Researcher: The target is a tail fiber assembly protein from Enterobacterales.

Target sequence: MEQYYYSTSKNLLFPGSLFSDYNDVGMWPDDAKPVSDEIYQEFGSTPAPAGKIMVTGDDGLPAWGDQPAPTQDELIANAESKKSSLLAAAAAAIAPLQDAVDLDIATDEETALQTAWKKYRVLLNRVDTSVAPDIEWPETPE

Starting minibinder sequence: SKTEILVKLANGKTYKLTAVDGVLTTDDEDVTPQEMENFKFVFEVAMKLPVEKRKKPPPPSKIEYFIIKEED

Co-folded model of the target and the binder:
Amino acid sequence: MEQYYYSTSKNLLFPGSLFSDYNDVGMWPDDAKPVSDEIYQEFGSTPAPAGKIMVTGDDGLPAWGDQPAPTQDELIANAESKKSSLLAAAAAAIAPLQDAVDLDIATDEETALQTAWKKYRVLLNRVDTSVAPDIEWPETPE
Amino acid sequence: SKTEILVKLANGKTYKLTAVDGVLTTDDEDVTPQEMENFKFVFEVAMKLPVEKRKKPPPPSKIEYFIIKEED
Repeated sequence: MEQYYYSTSKNLLFPGSLFSDYNDVGMWPDDAKPVSDEIYQEFGSTPAPAGKIMVTGDDGLPAWGDQPAPTQDELIANAESKKSSLLAAAAAAIAPLQDAVDLDIATDEETALQTAWKKYRVLLNRVDTSVAPDIEWPETPE
Repeated sequence: SKTEILVKLANGKTYKLTAVDGVLTTDDEDVTPQEMENFKFVFEVAMKLPVEKRKKPPPPSKIEYFIIKEED
């Protein structure tokens, strides 16, 4: 059985097979300590229980802790990324519909769908991400 | 120069990272600070490894793969 190590400073488990590569470049953690096969099986090879993350326990070994709540800055960043992704999707949906309208070959259905996407994009641009997570996202068309 | 990095965690999450002049960044909003520090650590290891190991540095546990797409 391969020897496994745990570094509290990195909060990572390392297979012993990594030692030569990491140590040769000065990157093997100084605080890496051997752990039992049972520790590796629970924390290294088994998925975390739902809602849990690996943390350093009081004994200096891995333990399951609750996932921390996101900070306000993280919530805002998440909302900004969502807004950016939704704006890109709206632009992609509108472009072919606009081509059909520009060429005067749009069906009534295509014209209605473009109007819905344009309205959605207007509302989406107005979303204030600074009030995350209390954001009301407009409903996507169809 | 730009280098793209693909990371998959054992929990199934995937990330795309970008290294510009050795500085690692990501557009993925859901990366945690701990995850980002771990990715920077593996990237630093990779940059010190021999060139034949640099594209796929051997990762610590919880990282399924860490792949650096370098331009030759």

Modeller: Every structure and binding outcome discussed here is a computational prediction, not a measurement.

Researcher: What happens when the binder takes Glu29Asp, Leu49Ile, Lys53Ala and Lys62Tyr?

Modeller: That design scores far below the starting one, which remains the working design. Originally, binder Leu49 rests against target Asp21 and Val25, Lys53 forms a salt bridge with that aspartate, and Lys62 hydrogen-bonds to the backbone of target Phe43. Binder Glu29 only grazes the surface. Alanine cannot keep a salt bridge, but the variant has no reliable placement, and no single substitution can be blamed.

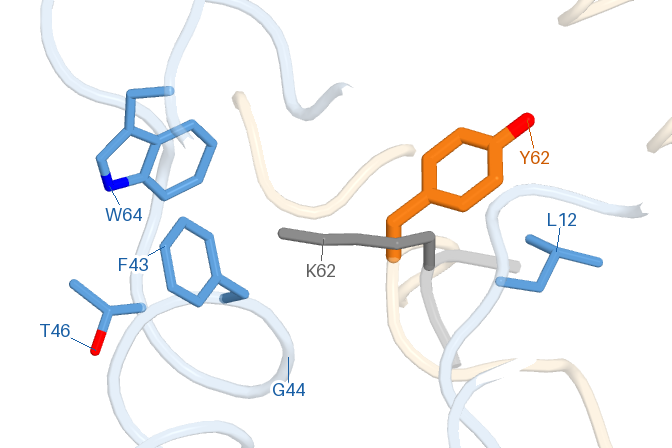
Lys62Tyr, with the old side chain in gray, the new one in orange, and target residues including Phe43, Gly44 and Trp64 in blue. These views use one predicted model apiece and draw its polar contacts as dashes; some don't hold up in repeat predictions, and the text doesn't count them.

Researcher: What about Ser61Ala with Lys62Gln?

Modeller: The pair is predicted to be beneficial and enters the working design. In this binder loop, Ala61 keeps the backbone-to-backbone hydrogen bond with target Leu13, gives up serine's additional bond, and gains packing against target Tyr40. A methyl group may suit that nonpolar spot. Binder Gln62 meanwhile trades target Phe43 and Gly44 for Leu12 and the Leu13 backbone, so either substitution could be responsible.

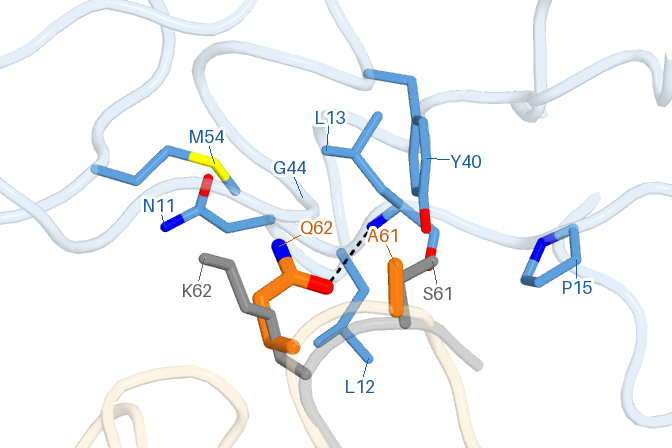
Ser61Ala and Lys62Gln beside target Leu12, Leu13, Tyr40 and Gly44.

Researcher: And Ala10Ile with Thr14Val?

Modeller: This scores above the working design and replaces it. Binder Ala10, in a loop, hardly reaches target Gly44, whereas isoleucine lies against target Ser45, Thr46 and Pro47. Binder Asn11 also meets that proline, and Gln62 switches to bonding with the target backbone around Phe43 and Gly44. The added packing plausibly helps, though Val14, on a binder strand without lasting target contact, could contribute indirectly.

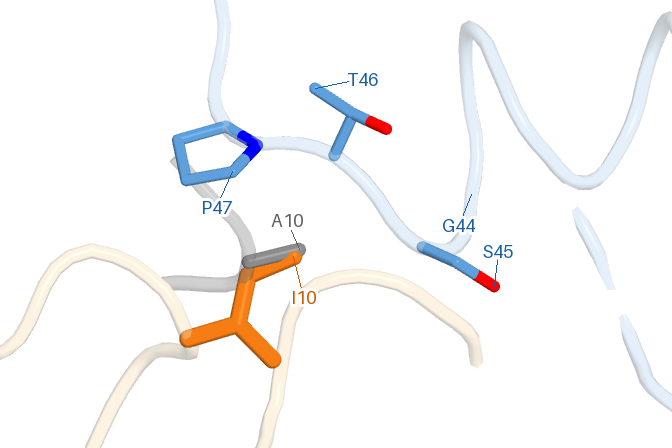
Ala10Ile beside target Gly44, Ser45, Thr46 and Pro47.

Researcher: How do Gln34Asn and Val45Ala fare in the binder's helix?

Modeller: The design is predicted to bind more weakly, so neither is kept. Binder Asn34 gains a hydrogen bond to target Asn11, which glutamine only brushes. Binder Ala45 still touches target Tyr22 and Met27, but with less nonpolar surface than valine offers. Thinner packing may outweigh the new bond.

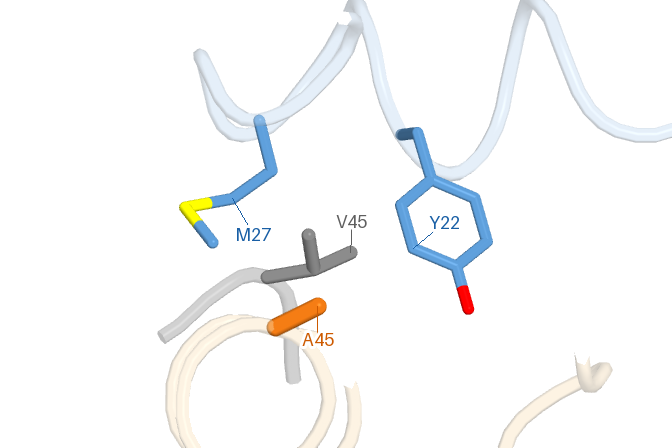
Val45Ala with target Tyr22 and Met27.

Researcher: What do Ile10Tyr and Gln62Lys do together?

Modeller: They are predicted to be strongly deleterious and are set aside. Binder Tyr10 loses isoleucine's hold on target Ser45, Thr46 and Pro47, perhaps because a long, flat ring fits there less well than a compact, branched chain. Binder Lys62 retains the backbone bond with target Gly44 but lacks glutamine's bonds to target Phe43 and Thr46. This comparison cannot separate the two losses.

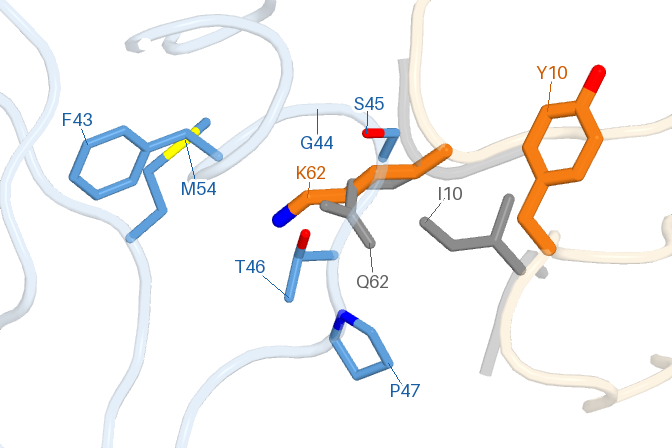
Gln62Lys and Ile10Tyr along the target stretch from Phe43 to Pro47.

Researcher: Suppose the binder takes Ile10Ala and Pro59Arg.

Modeller: It scores below the working design, which stands. Alanine gives up the packing on target Ser45 through Pro47, and binder Asn11 loses that proline too. Binder loop position 59 only skims target Pro15, Leu18 and Tyr22 with either side chain. This again suggests that isoleucine is useful, although removing a proline may also loosen the loop.

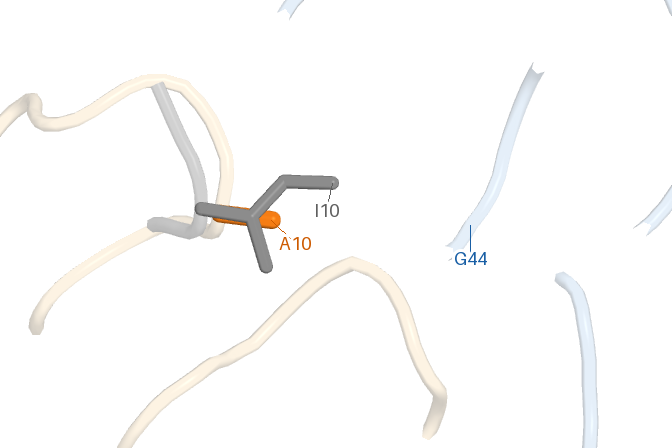
Ile10Ala near target Gly44, with the old binder laid onto the new pose.

Researcher: What comes of Asn38Ile and Glu52Ser?

Modeller: They are predicted to be neutral, and the working design is unchanged. On the binder's helix, isoleucine leans on target Leu12 just as asparagine does, while binder loop position 52 makes no lasting contact either way. Extra hydrophobicity at position 38 seems to offer little by itself.

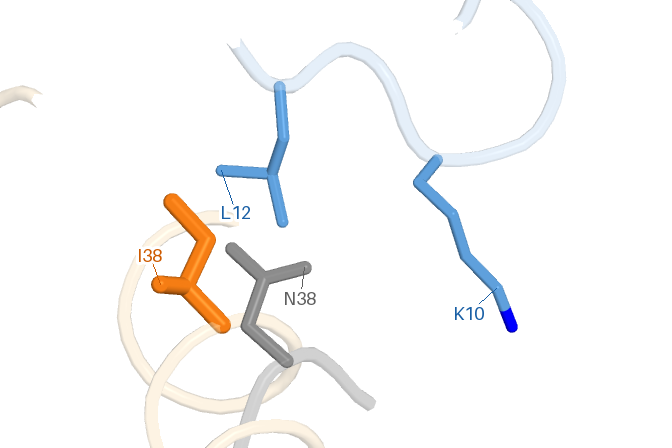
Asn38Ile next to target Lys10 and Leu12.

Researcher: How about Asn38Phe, Lys48Ser, Leu49Phe and Pro58Leu?

Modeller: That combination is predicted to bind much more weakly and is dropped. Binder Ser48 keeps target Val25 but lacks lysine's reach to target Met27. Binder Phe38 still meets target Leu12, Phe49 adds target Val25 to Asp21, and Leu58 preserves proline's contacts. Such modest changes do not explain so large a fall; lost loop rigidity is one possibility.

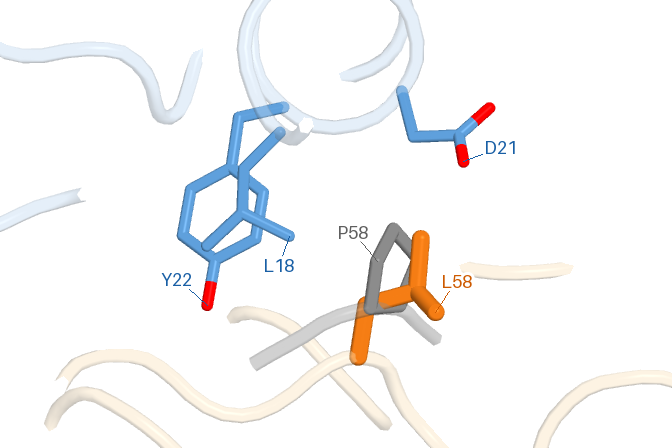
Pro58Leu with target Leu18, Asp21 and Tyr22.

Researcher: And Asn11Arg with Pro58Ile?

Modeller: This design scores far below the working one and is not adopted. Binder Arg11 touches target Pro47 as asparagine does. Binder Ile58 keeps target Leu18 and its backbone bond to target Tyr22, but no longer packs against target Asp21. Proline's ring may hold the loop in a shape that open chains cannot, though arginine could share the blame.

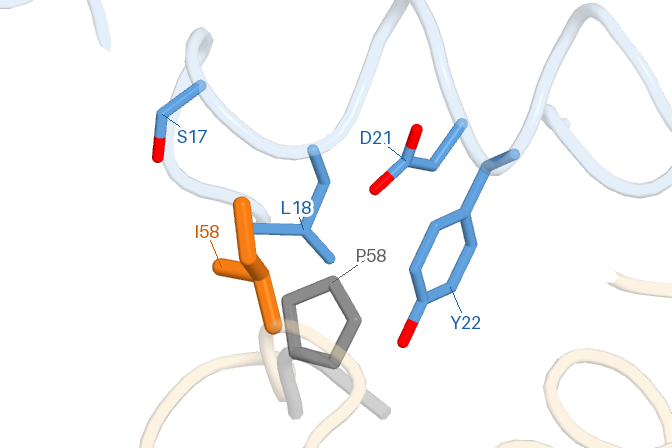
Pro58Ile among target Ser17, Leu18, Asp21 and Tyr22.

Researcher: What about Pro60His and Ala61Gly, further along that loop?

Modeller: Together they are predicted to be highly deleterious, so proline and alanine stay. Binder His60 leaves target Leu12 and Phe14 for Leu18 and a hydrogen bond to Tyr22, while binder Pro58 loses its own bond to that tyrosine. Binder Gly61 retains the backbone bond with target Leu13 but has no side chain to pack against target Leu13, Tyr40 and Gly44. Both substitutions probably make the loop more flexible as well.

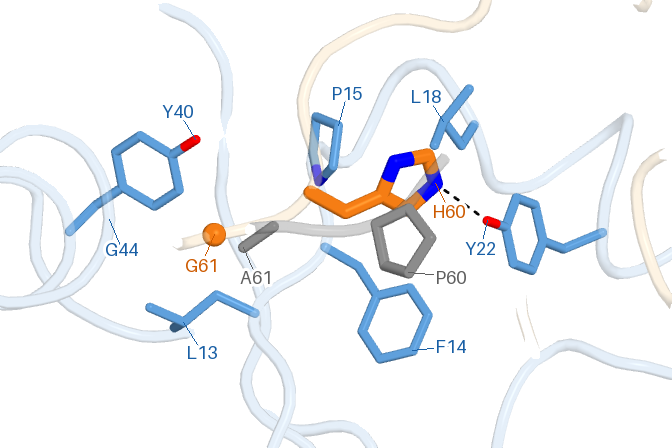
Pro60His and Ala61Gly with target Leu13, Phe14, Leu18, Tyr22 and Tyr40.

Researcher: Where do Lys48Ile and Lys53Glu leave the binder?

Modeller: It scores far below the working design, so both lysines remain. Binder Ile48 still touches target Val25 and Met27. Binder Glu53, however, loses the salt bridge with target Asp21, and binder Leu49 comes away from that residue too. Putting a negative charge near an aspartate is a likely cause, though it is not tested alone.

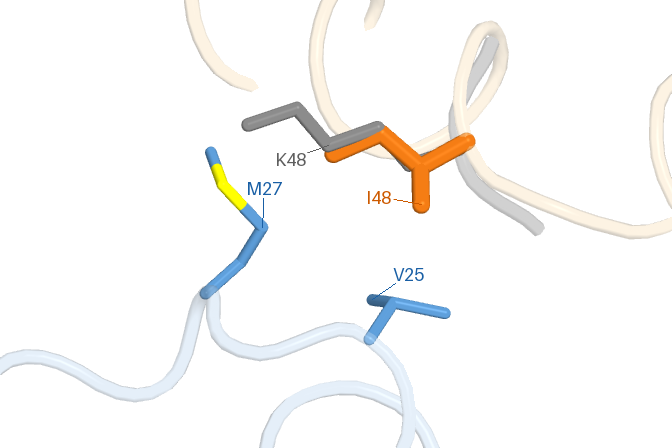
Lys48Ile by target Val25 and Met27, with the old binder superimposed on the new pose.

Researcher: What is the effect of Lys2Arg, Asn38Trp, Gln62Lys and Tyr65Met?

Modeller: This design is predicted to bind more tightly and becomes the working design. Binder Trp38 keeps target Leu12, adds packing on target Asn11, and hydrogen-bonds to the target backbone at Lys10 and Asn11. Its broad ring with a polar NH may suit a patch offering both nonpolar surface and exposed backbone. Binder Lys62 bonds to target Phe43 and rests on target Gly44, giving up glutamine's other bonds. Binder strand positions 2 and 65 have no persistent target contact. Tryptophan is the likeliest contributor, but it is not isolated.

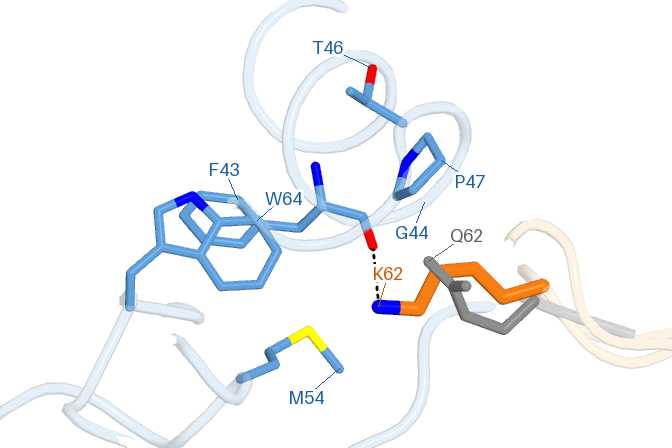
Gln62Lys near target Phe43, Gly44, Thr46 and Trp64.

Researcher: How does the helix respond to Glu44Ala and Lys48Val?

Modeller: The pair is predicted to be strongly deleterious and is not carried forward. Binder Glu44 and Lys48 both lie against target Met27, which the shorter replacements largely abandon. The binder shifts, losing hydrogen bonds from its Gln34 to target Asn11 and from its Trp38 to target Lys10. The two charged residues may matter partly for the reach of their carbon chains.

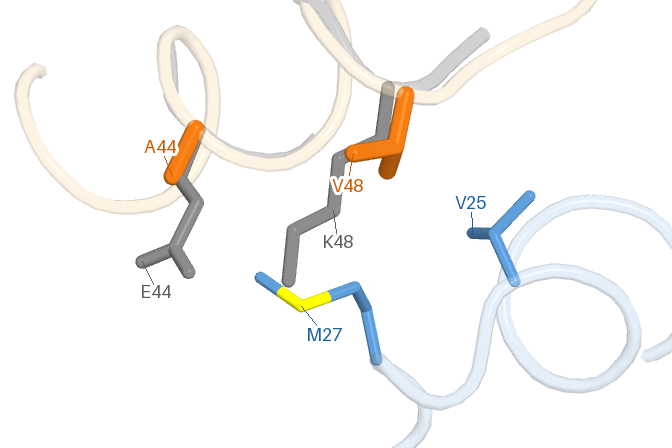
Lys48Val and Glu44Ala opposite target Val25 and Met27.

Researcher: And Glu44Lys with Lys62Arg?

Modeller: That scores below the working design, so neither stays. Binder Lys44 maintains the contact with target Met27, and Arg62 adds a bond to the backbone of target Thr46, while binder Gln34 loses its bond to target Asn11. These contacts give no clear reason for the decline.

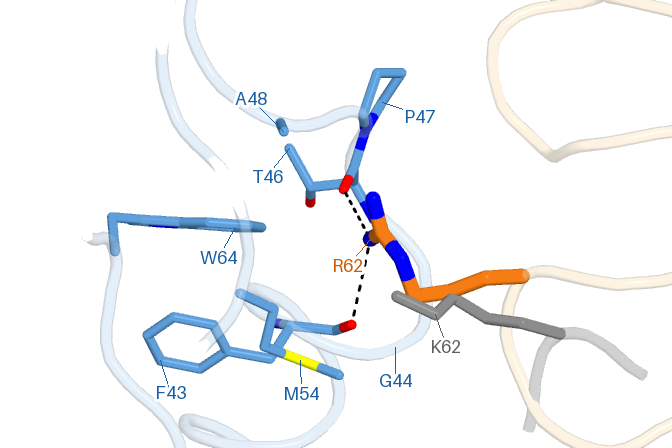
Lys62Arg with target Phe43, Gly44, Thr46 and Pro47.

Researcher: What follows from Pro58Thr and Lys62Tyr?

Modeller: The binder is predicted to bind far more weakly, and both are discarded. Binder Thr58 keeps its backbone bond to target Tyr22 but loses proline's packing on target Leu18, Asp21 and Tyr22. Binder Tyr62 touches target Gly44 without lysine's bond to the target Phe43 backbone. The loop thus appears to lose its grip in two places.

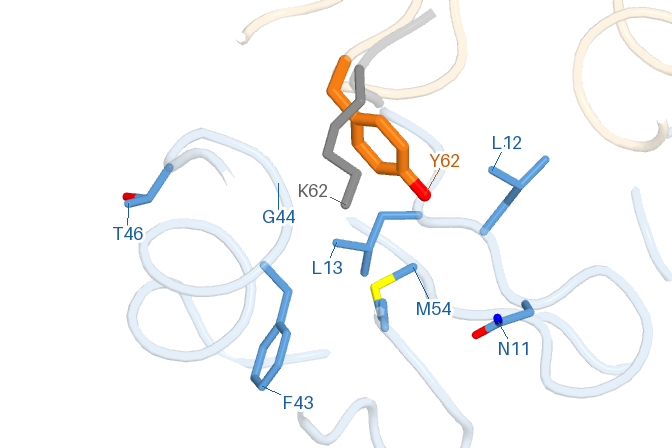
Lys62Tyr beside target Leu12, Leu13, Phe43 and Gly44.

Researcher: What about Glu29Tyr and Glu44Met?

Modeller: They score far below the working design, which keeps both glutamates. Binder Glu29 sits in a loop at the fringe of target Asn78 and Lys82, and Glu44 lies against target Met27. The variant cannot be placed with confidence, so its contacts are unknown, and the old ones do not account for a loss this large.

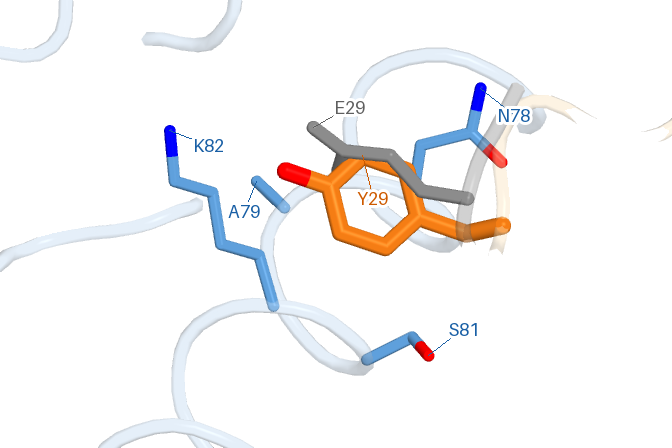
Glu29Tyr near target Asn78 and Lys82, with the variant laid onto the earlier design's pose.

Researcher: How do Phe41Met and Lys53Gly compare?

Modeller: They are predicted to be severely deleterious and are left out. From the binder's helix, Phe41 spans target Lys10, Leu12, Phe14, Tyr22 and Met27. Flexible methionine may fill that largely nonpolar patch less well than a ring, and glycine cannot form the salt bridge with target Asp21. No dependable pose emerges to check either idea.

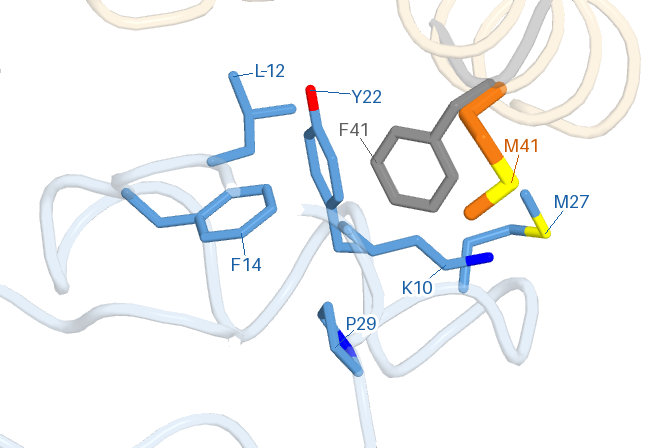
Phe41Met among target Leu12, Phe14, Tyr22 and Met27, with the variant overlaid on the earlier design's pose.

Researcher: And Lys53Gln with Ala61Glu?

Modeller: This design scores far below the working one and is not kept. Its placement is uncertain, so the reasons are inferred. Glutamine lacks the charge that pairs with target Asp21, and glutamate brings bulk and charge to where binder Ala61 nestles against target Leu13, Tyr40 and Gly44.

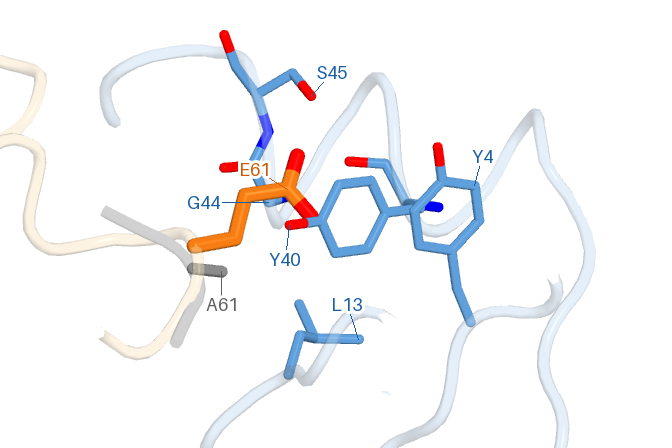
Ala61Glu by target Leu13, Tyr40 and Gly44, with the variant superimposed on the earlier design's pose.

Researcher: Which design is best overall?

Modeller: The one carrying Lys2Arg, Ala10Ile, Thr14Val, Asn38Trp, Ser61Ala and Tyr65Met, with position 62 back at lysine. It scores far above the start, and its interface is predicted with confidence.

Final sequence: SRTEILVKLINGKVYKLTAVDGVLTTDDEDVTPQEMEWFKFVFEVAMKLPVEKRKKPPPPAKIEMFIIKEED

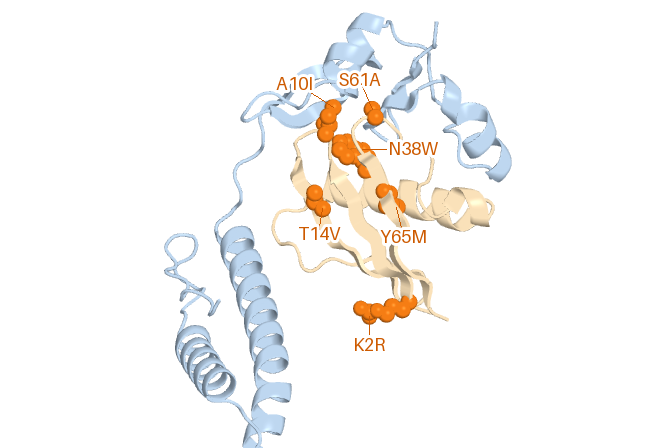
The whole final complex, with the target in pale blue, the binder in pale orange, and side chains that differ from the start as orange spheres.

Researcher: What does this target want from a binder?

Modeller: The predictions favor a helix covering the target's nonpolar patch of Leu12, Phe14, Tyr22 and Met27. On the binder, that means aromatic Phe41 at the center, Val45 beside it, long Glu44 and Lys48 reaching the methionine, and Trp38 combining packing with hydrogen bonds to the target backbone.

In the binder's loops, they favor branched Ile10 against target Ser45 through Pro47, positive Lys53 facing target Asp21, and rigid prolines at 58 and 60. Small, nonpolar Ala61 pairs its backbone with target Leu13, and lysine or glutamine at 62 donates a hydrogen bond to the backbone of target Phe43.

They disfavor designs that shorten the helix's contact side chains, remove the positive charge at 53, replace those prolines, put tyrosine at 10 or 62, or put glycine or glutamate at 61. Every design replacing binder Glu44 also scores lower, even with another long side chain. Because the substitutions all come in groups, each single-position preference remains an inference.